Side-chain substitutions in a minibinder against GemA

The target is the regulatory protein GemA. The site considered here is a mostly helical surface with a nonpolar patch bordered by polar and charged side chains, and the binder is a helical miniprotein of 79 residues.

Target sequence: MPRQAASHRNAELAQIHIAKTQLGMEDDAYRNILWTIGRVRSSKDLDWAGRKRVLDHMRACGWKPERKRDPAGTALADDAQSRKIRAIWLALHDAGVVRNASEQSLLAYVKRQTGVAALDWLKMDQASKVIEALKRWAARSGVMLES

Starting binder sequence: PSRRERRERLLREFLREMRRVLRARGDDDAESDVEIVVGAAIDTEDEDLFEQYVGVLEVEAEKYANSERLFELLRRALQ

Structure prediction before any mutation:
């Protein structure tokens, strides 16, 4: 339960203003984005979904949030990486390369590769390394993977 | 005074001056935008975010007031 919903609102609004500034966006273009994407005349009136849509649009325009100390490799793996790991594991099992398809068997492999005992705790760079290792294993074994 | 307390004092003075200018222009939306960014700058402990918030405030100060005093307040807050 986010006790901090108001705090997230203010942070999201502040990020919209950072994006506007870093993109060098004129006020008229900004107001047009608020209307066409957010359906409001002022950023203070954006609801949660509107703030997300506007931020996604700013990213699509080329805005990249800068972080000096926390490279993307320290962020946790997203759902797509976790799904990819599981999909390759099942493909290896279906091909007979991996004898045991259980979650426990997959997590043991992941722990050997990264030292981390749960997929939900993998950092993005760790998850990428596991995906690459699984792809190499599939290639060595003649297993064709979906892209 | 601590660096955080000094920054807060400087940014609240910045906000007070910007409010005066923006209210005289009748620009409630710009006033609200500046208030949001100043509040975020005061609240953050992330130096990278702080610098980005100050960058936004520099643009707003240049656009509406173009005052040496406002730029000096921001420069001091960065120190």
């Amino acid at each position: 339960m986010p006790r901090q919903a108001a705090s997230h609102r203010n942070a999201e609004l502040a990020q919209i203003h950072i994006a506007k500034t870093q993109l060098g966006m004129e006020d008229d273009a900004y107001r047009n984005i608020l209307w066409t994407i957010g359906r409001v005349r002022s950023s203070k009136d954006l609801d949660w979904a509107g703030r997300k849509r506007v931020l996604d649009h700013m990213r699509a325009c080329g805005w990249k949030p800068e972080r000096k100390r926390d490279p993307a490799g320290t962020a946790l793996a997203d759902d797509a990486q976790s799904r990819k790991i599981r999909a390759i594991w099942l493909a290896l099992h279906d091909a007979g390369v991996v004898r045991n398809a259980s979650e426990q068997s997959l997590l043991a492999y992941v722990k050997r590769q990264t030292g981390v005992a749960a997929l939900d705790w993998l950092k993005m760079d760790q998850a990428s390394k596991v995906i690459e290792a699984l792809k190499r294993w599939a290639a060595r074994s003649g297993v064709m993977l979906e892209s | 005074p601590s660096r955080r307390e000094r920054r807060e004092r400087l940014l609240r003075e910045f906000l007070r001056e910007m409010r005066r200018v923006l209210r005289a222009r009748g620009d409630d939306d710009a006033e609200s935008d500046v208030e949001i960014v100043v509040g975020a700058a005061i609240d953050t402990e992330d130096e990278d975010l702080f610098e980005q918030y100050v960058g936004v405030l520099e643009v707003e100060a240049e656009k509406y007031a173009n005052s040496e005093r406002l730029f000096e307040l921001l420069r001091r807050a960065l120190q």

All structures and outcomes below are computed predictions, not measurements, and real binding may differ.

The starting binder meets GemA with its second and third helices. Binder I36, V37, Q52, Y53 and V56 cover target L13, A14, H17, I18 and T21, while binder D29, D33 and K63 pair with target K44, R31 and D27, respectively. Each step makes substitutions in the parent sequence, meaning the best design so far, and is judged against it.

Step 1. D48→M leaves predicted binding about the same. In binder helix 3, the aspartate lies against target K68, whereas the methionine lies against target E66. Trading a negative charge near a lysine for a flexible nonpolar chain makes little difference, which suggests that this charge contributes little. The parent sequence keeps D48.

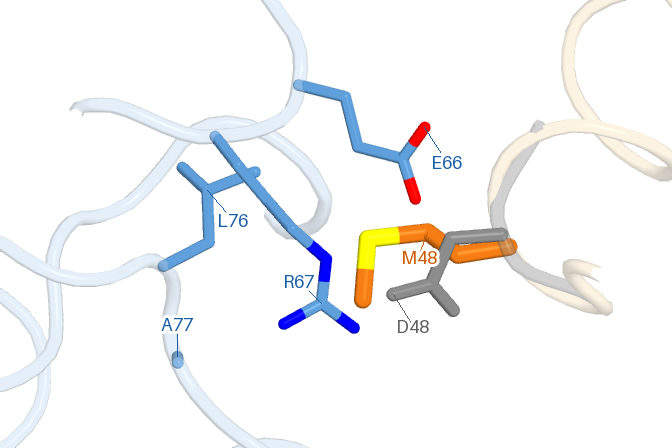
D48→M near target E66, R67, L76 and A77, with the old side chain in gray, the new one in orange and target residues in blue. Dashes in these pictures mark polar contacts in a single prediction; a bond that most other predictions lack is treated as absent in the text.

Step 2. With D48→N, predicted binding is essentially unchanged. Asparagine, similar to aspartate in shape but neutral, only grazes target E66, K68 and W121. The binder shifts, and its D33 loses the salt bridge to target R31. Neither that bridge nor the charge at position 48 appears essential, but the substitution offers no gain and is not retained.

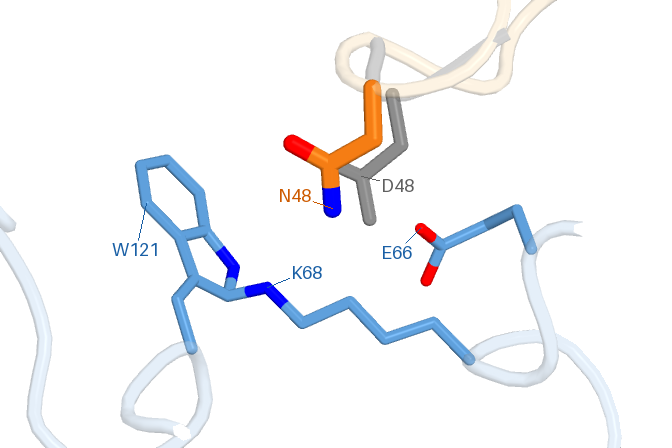
D48→N beside target E66, K68 and W121.

Step 3. The Q52→H/V56→W variant is predicted to bind worse. In the parent sequence, Q52 rests on target I18 and hydrogen-bonds to target Q22, while V56, a helical turn away, sits against target H17, I18 and T21. The variant cannot be placed reliably, so its contacts are unknown. Rigid rings may fit poorly here, although the effects of the two substitutions cannot be separated. Both are discarded.

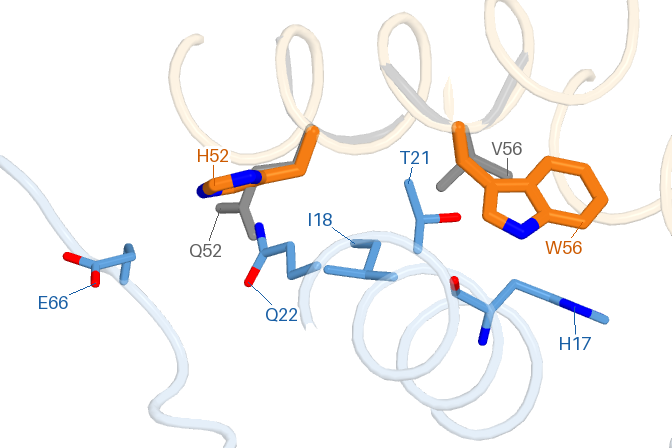
Q52→H/V56→W overlaid on the parent pose, with target H17, I18, T21 and Q22.

Step 4. D46→Q has no appreciable effect on predicted binding. This binder loop position makes no lasting contact with GemA as either an acid or an amide, consistent with the neutral result. Elsewhere, binder E60 comes near the like charge of target D27, without an evident net cost. D46 stays.

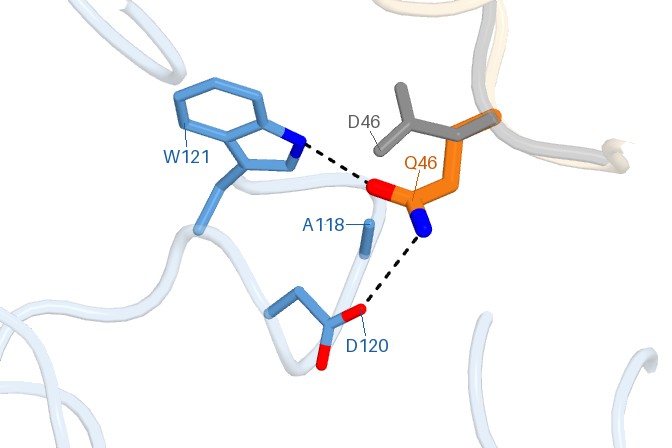
D46→Q with target A118, D120 and W121.

Step 5. After D29→S, predicted binding remains about level. The aspartate, in binder helix 2, forms a hydrogen bond to target S42 and a salt bridge to target K44. In a shifted pose, serine keeps the bond to S42 and adds one to target R31, which may compensate for the missing charge pair. The parent sequence is left as it is.

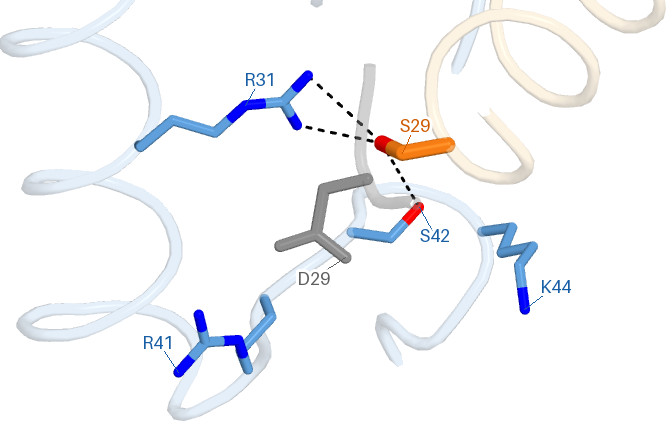
D29→S among target R31, R41, S42 and K44.

Step 6. Predicted binding is reduced by S32→E/V37→L. Beforehand, binder S32 just brushes target K44, and binder V37 lies against target H17. No dependable pose emerges afterward. A glutamate might be expected to suit a nearby lysine, while the longer leucine might crowd the histidine, but the paired change does not reveal which substitution is responsible. Neither is kept.

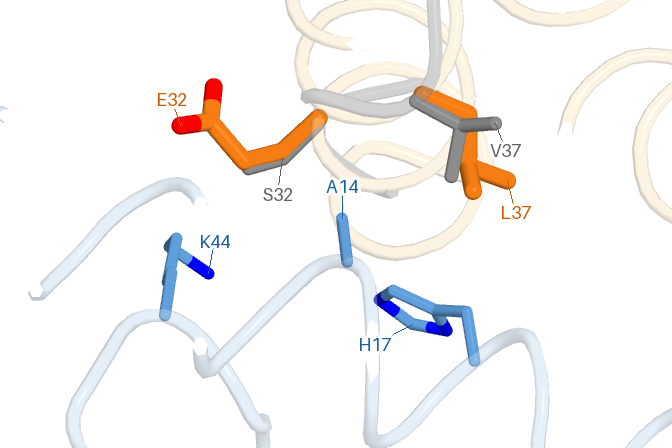
S32→E/V37→L overlaid on the parent pose, with target A14, H17 and K44.

Step 7. With Q52→S, the design is predicted to bind worse, and its position on GemA becomes uncertain. Glutamine is long enough to lay its methylene groups on target I18 while its amide reaches target Q22. Serine can also form hydrogen bonds, but is probably too short to do both jobs. Q52 is retained.

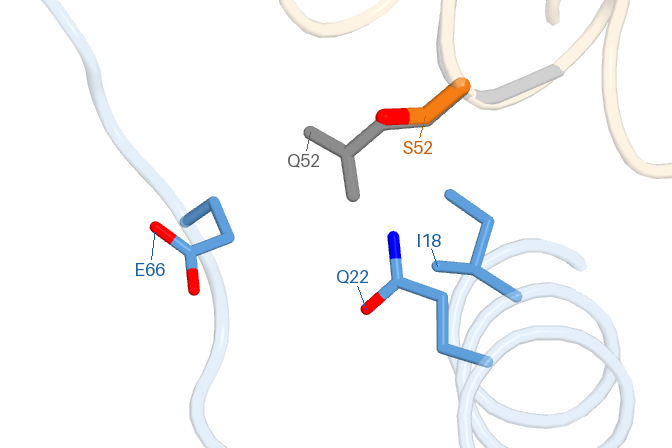
Q52→S overlaid on the parent pose, with target I18, Q22 and E66.

Step 8. G55→R improves predicted binding. The glycine has no persistent target contact, and the arginine only skims target T21, so contacts hardly explain the gain. One possibility is that replacing glycine, whose flexibility disfavors helices, steadies binder helix 3 beside Q52 and V56. R55 enters the parent sequence.

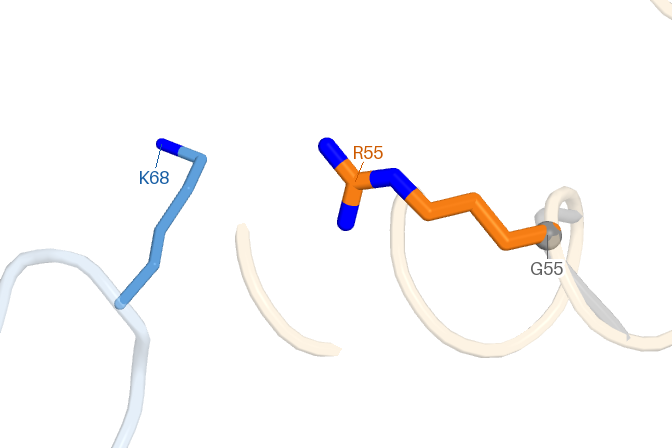
G55→R shown with target K68.

Step 9. E45→W/L49→K lowers predicted binding. Binder position 45, in a loop, has no stable target partner before or after. Binder L49 lightly touches target Q15 and I18, whereas lysine keeps only the touch on Q15. The binder also moves, and its Q52 loses the hydrogen bond to target Q22. That loss may account for the decline, but it cannot be assigned to either substitution, and both are dropped.

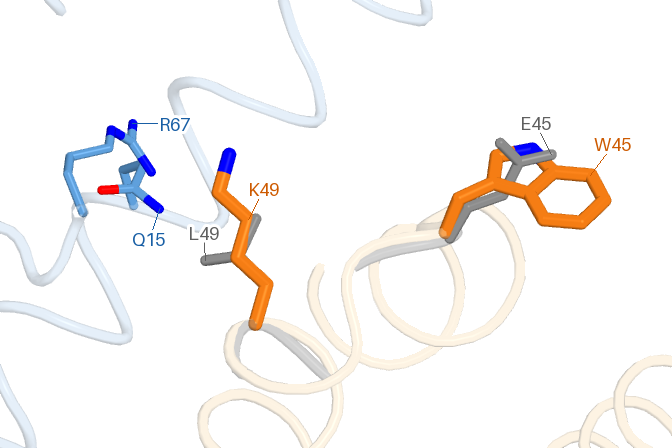
E45→W/L49→K with target Q15 and R67.

Step 10. The I36→A/F50→L variant is predicted to bind better. Binder I36 contacts target L13, A14 and K44 and makes a backbone hydrogen bond to target N10; alanine rests on N10 and L13. Binder position 50 makes no sustained target contact with either side chain. As the pose adjusts, binder V37 meets target A14, binder A40 meets target N10, and binder D43 hydrogen-bonds to target S7. In exchange, binder D33 loses its salt bridge to target R31, and binder V56 leaves target T21. A smaller residue at 36 may let helix 2 settle more favorably, although L50 could contribute from within the binder. Both substitutions are carried forward.

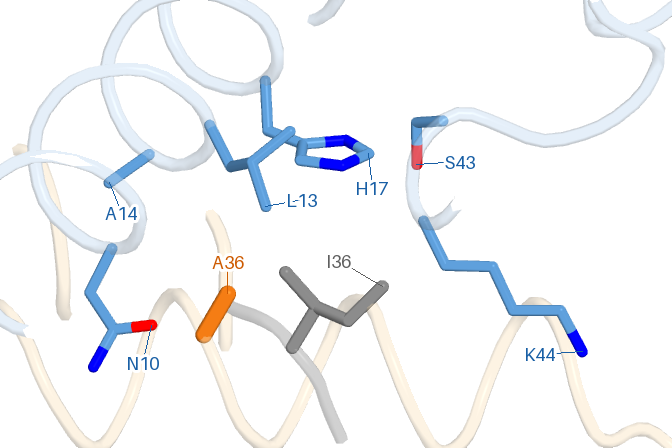
I36→A among target N10, L13, A14, H17, S43 and K44.

Step 11. Predicted binding is greatly reduced with A40→Q/T44→I. Binder A40 sits against target N10, while glutamine lies on target A11 and A14; loop position 44 finds no regular partner in either form. In the altered pose, binder D29 switches its salt bridge from target K44 to R31, and binder Q52 reaches target E66. Binder A36 and D43 lose their respective contacts with target N10 and S7. The larger residue at 40 plausibly displaces helix 2, though it is not tested alone. The pair is rejected.

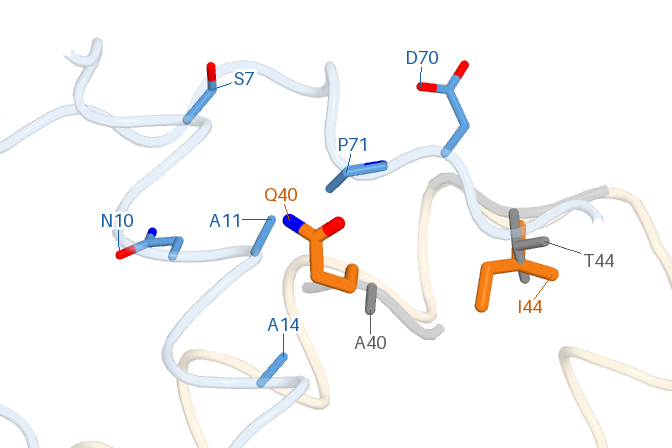
A40→Q/T44→I with target S7, N10, A11 and A14.

Step 12. E17→R/D28→E gives a design that is predicted to bind worse. Position 17, in binder helix 1, has no consistent contact with GemA whichever charge it carries. Lengthening binder D28 to glutamate removes a faint contact with target K44, and the pose changes. These small differences do not clearly explain the result, and the parent sequence stands.

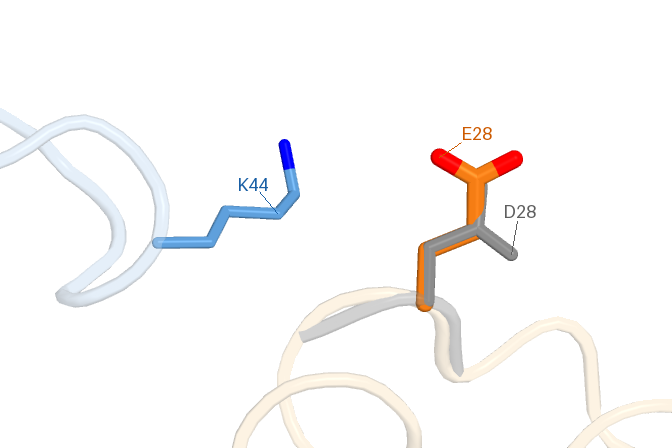
D28→E near target K44.

Step 13. Predicted binding is about the same after E62→R. Although the binder shifts, neither side chain at this helix 3 position engages the target steadily. The charge reversal is presumably tolerated because there is no partner across the interface to attract or repel. It is not adopted.

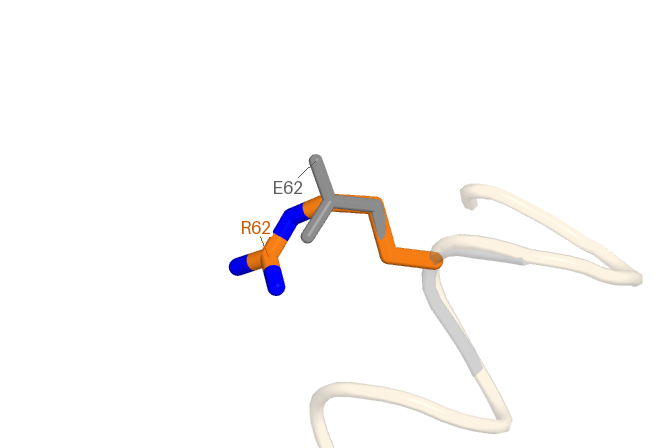
E62→R, with no target residue near enough to be drawn.

Step 14. A36→P reduces predicted binding. Proline touches target N10 and L13 just as alanine does, but the binder repositions. Its D29 loses both target S42 and K44, and its D33 loses the hydrogen bond to target H17 while regaining the salt bridge to target R31. Proline lacks the backbone amide hydrogen that a regular helix needs, so it may distort helix 2 and misalign these polar groups. A36 remains.

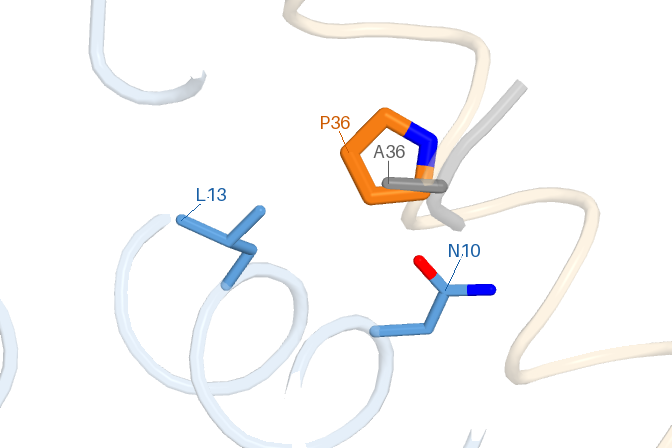
A36→P beside target N10 and L13.

Step 15. With E60→M, the binder is predicted to bind better. The glutamate in helix 3 has no settled target contact, whereas methionine, in an adjusted pose, lies against target H17. Its flexible, sulfur-containing chain suits an aromatic ring and probably extends the nonpolar cover provided by binder V37 and V56. Removing a negative charge that can approach target D27, as in step 4, may also help. M60 joins the parent sequence.

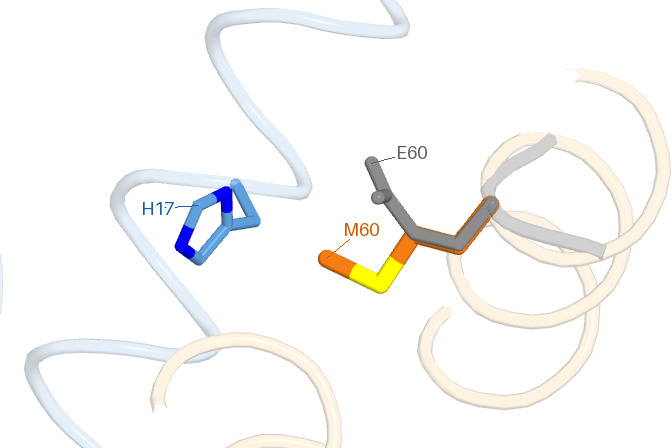
E60→M beside target H17.

Step 16. The Q52→T/V56→F variant is predicted to bind far worse. In the parent sequence, Q52 contacts target I18 and E66 and hydrogen-bonds to target Q22, and V56 fits against target H17 and I18. The variant has no trustworthy pose. Threonine may lack the necessary reach, as proposed for serine in step 7, and phenylalanine may be too bulky, but their separate costs are unknown. Q52 and V56 are preserved.

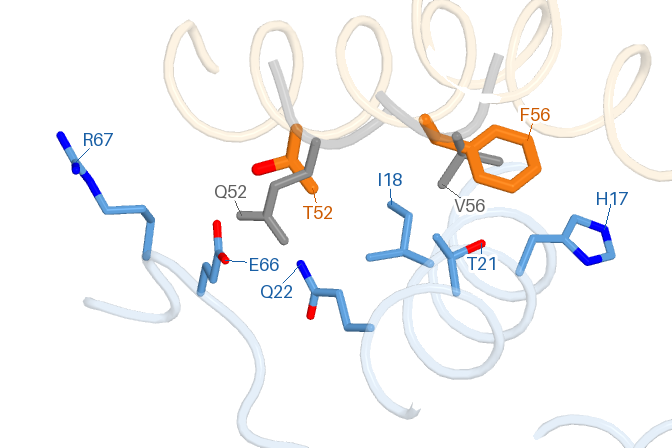
Q52→T/V56→F with target H17, I18, T21, Q22 and E66.

Step 17. V37→W sharply reduces predicted binding. The compact valine in binder helix 2 nestles against target A14 and H17, at the center of the site. With tryptophan, no convincing arrangement of the complex is found. A likely reason is that the indole ring needs more room than the facing helices allow, a reading also compatible with the leucine variant of step 6. The parent sequence keeps V37.

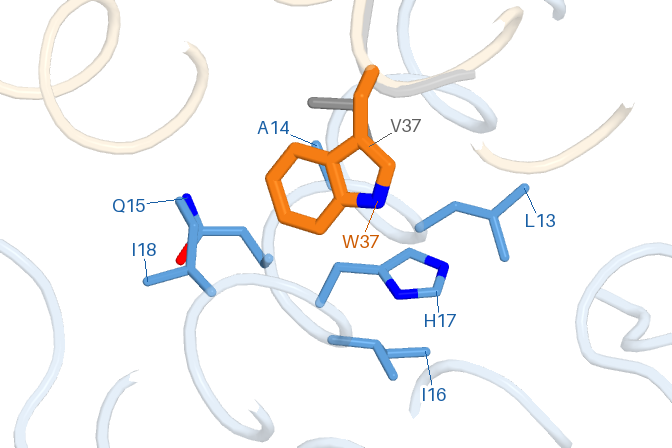
V37→W overlaid on the parent pose, with target L13, A14, H17 and I18.

Step 18. A40→R/L78→I yields a variant predicted to bind much worse. Binder A40 rests on target N10, while L78, in binder helix 4, makes no lasting target contact. The new pose is too uncertain for contacts to be assigned. Together with step 11, the result suggests limited room at position 40, though an effect of I78 on the binder's fold cannot be excluded. Neither substitution is retained.

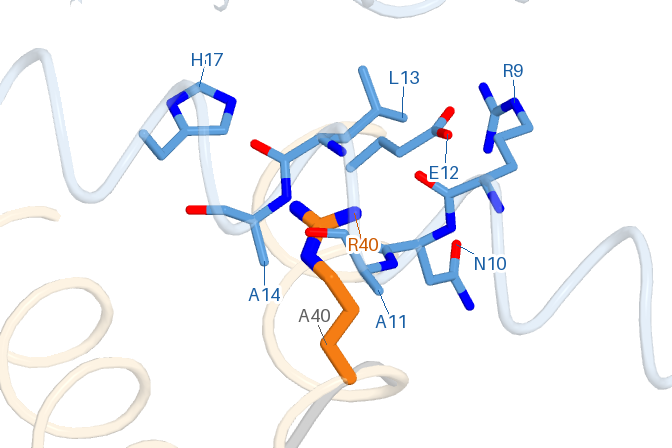
A40→R overlaid on the parent pose, with target R9, N10, A11, L13 and A14.

The best design overall is the parent sequence established in step 15, which carries I36→A/F50→L/G55→R/E60→M. It is predicted to bind far better than the starting binder, and its interface is modelled with confidence.

Final binder sequence: PSRRERRERLLREFLREMRRVLRARGDDDAESDVEAVVGAAIDTEDEDLLEQYVRVLEVMAEKYANSERLFELLRRALQ

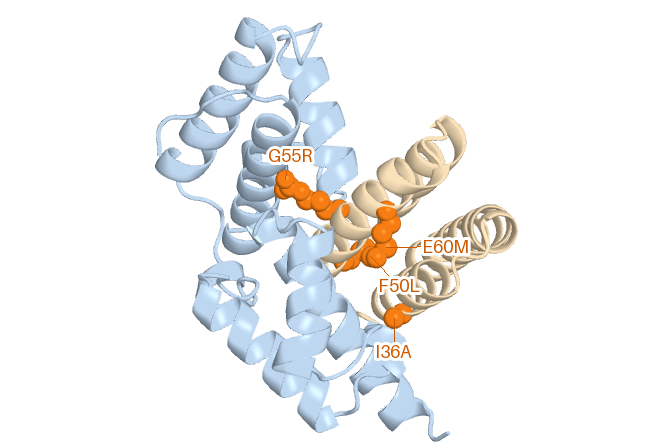
The final complex, with the target in pale blue, the binder in pale orange and side chains that differ from the start as orange spheres.

Against GemA, the predictions favor a close, largely nonpolar fit along the target helix bearing N10, L13, A14, H17 and I18. On binder helix 2, this means small residues at 36 and 40, both alanine here, and a compact valine at 37, although the case for small size at 36 and 40 rests on paired substitutions. On helix 3, it means valine at 56 and a flexible nonpolar chain such as methionine at 60, both against target H17. Binder Y53 covers target A14 and I18 but is never varied. Arginine is preferred to glycine at 55, perhaps for helix stability.

Around this center, the predictions favor polar side chains that reach their partners, most clearly binder Q52 with target Q22. Binder D33 bonds to target H17 and S43, and binder K63 pairs with target D27 despite lying near target K20, though neither is tested by substitution. Binder position 29 accepts aspartate or serine as a partner for target S42, and positions 46, 48 and 62 tolerate the changes tried. The changes to avoid are tryptophan at 37, proline at 36 and a short side chain at 52, along with, on the less direct evidence of paired substitutions, long side chains at 40 and aromatic rings at 56.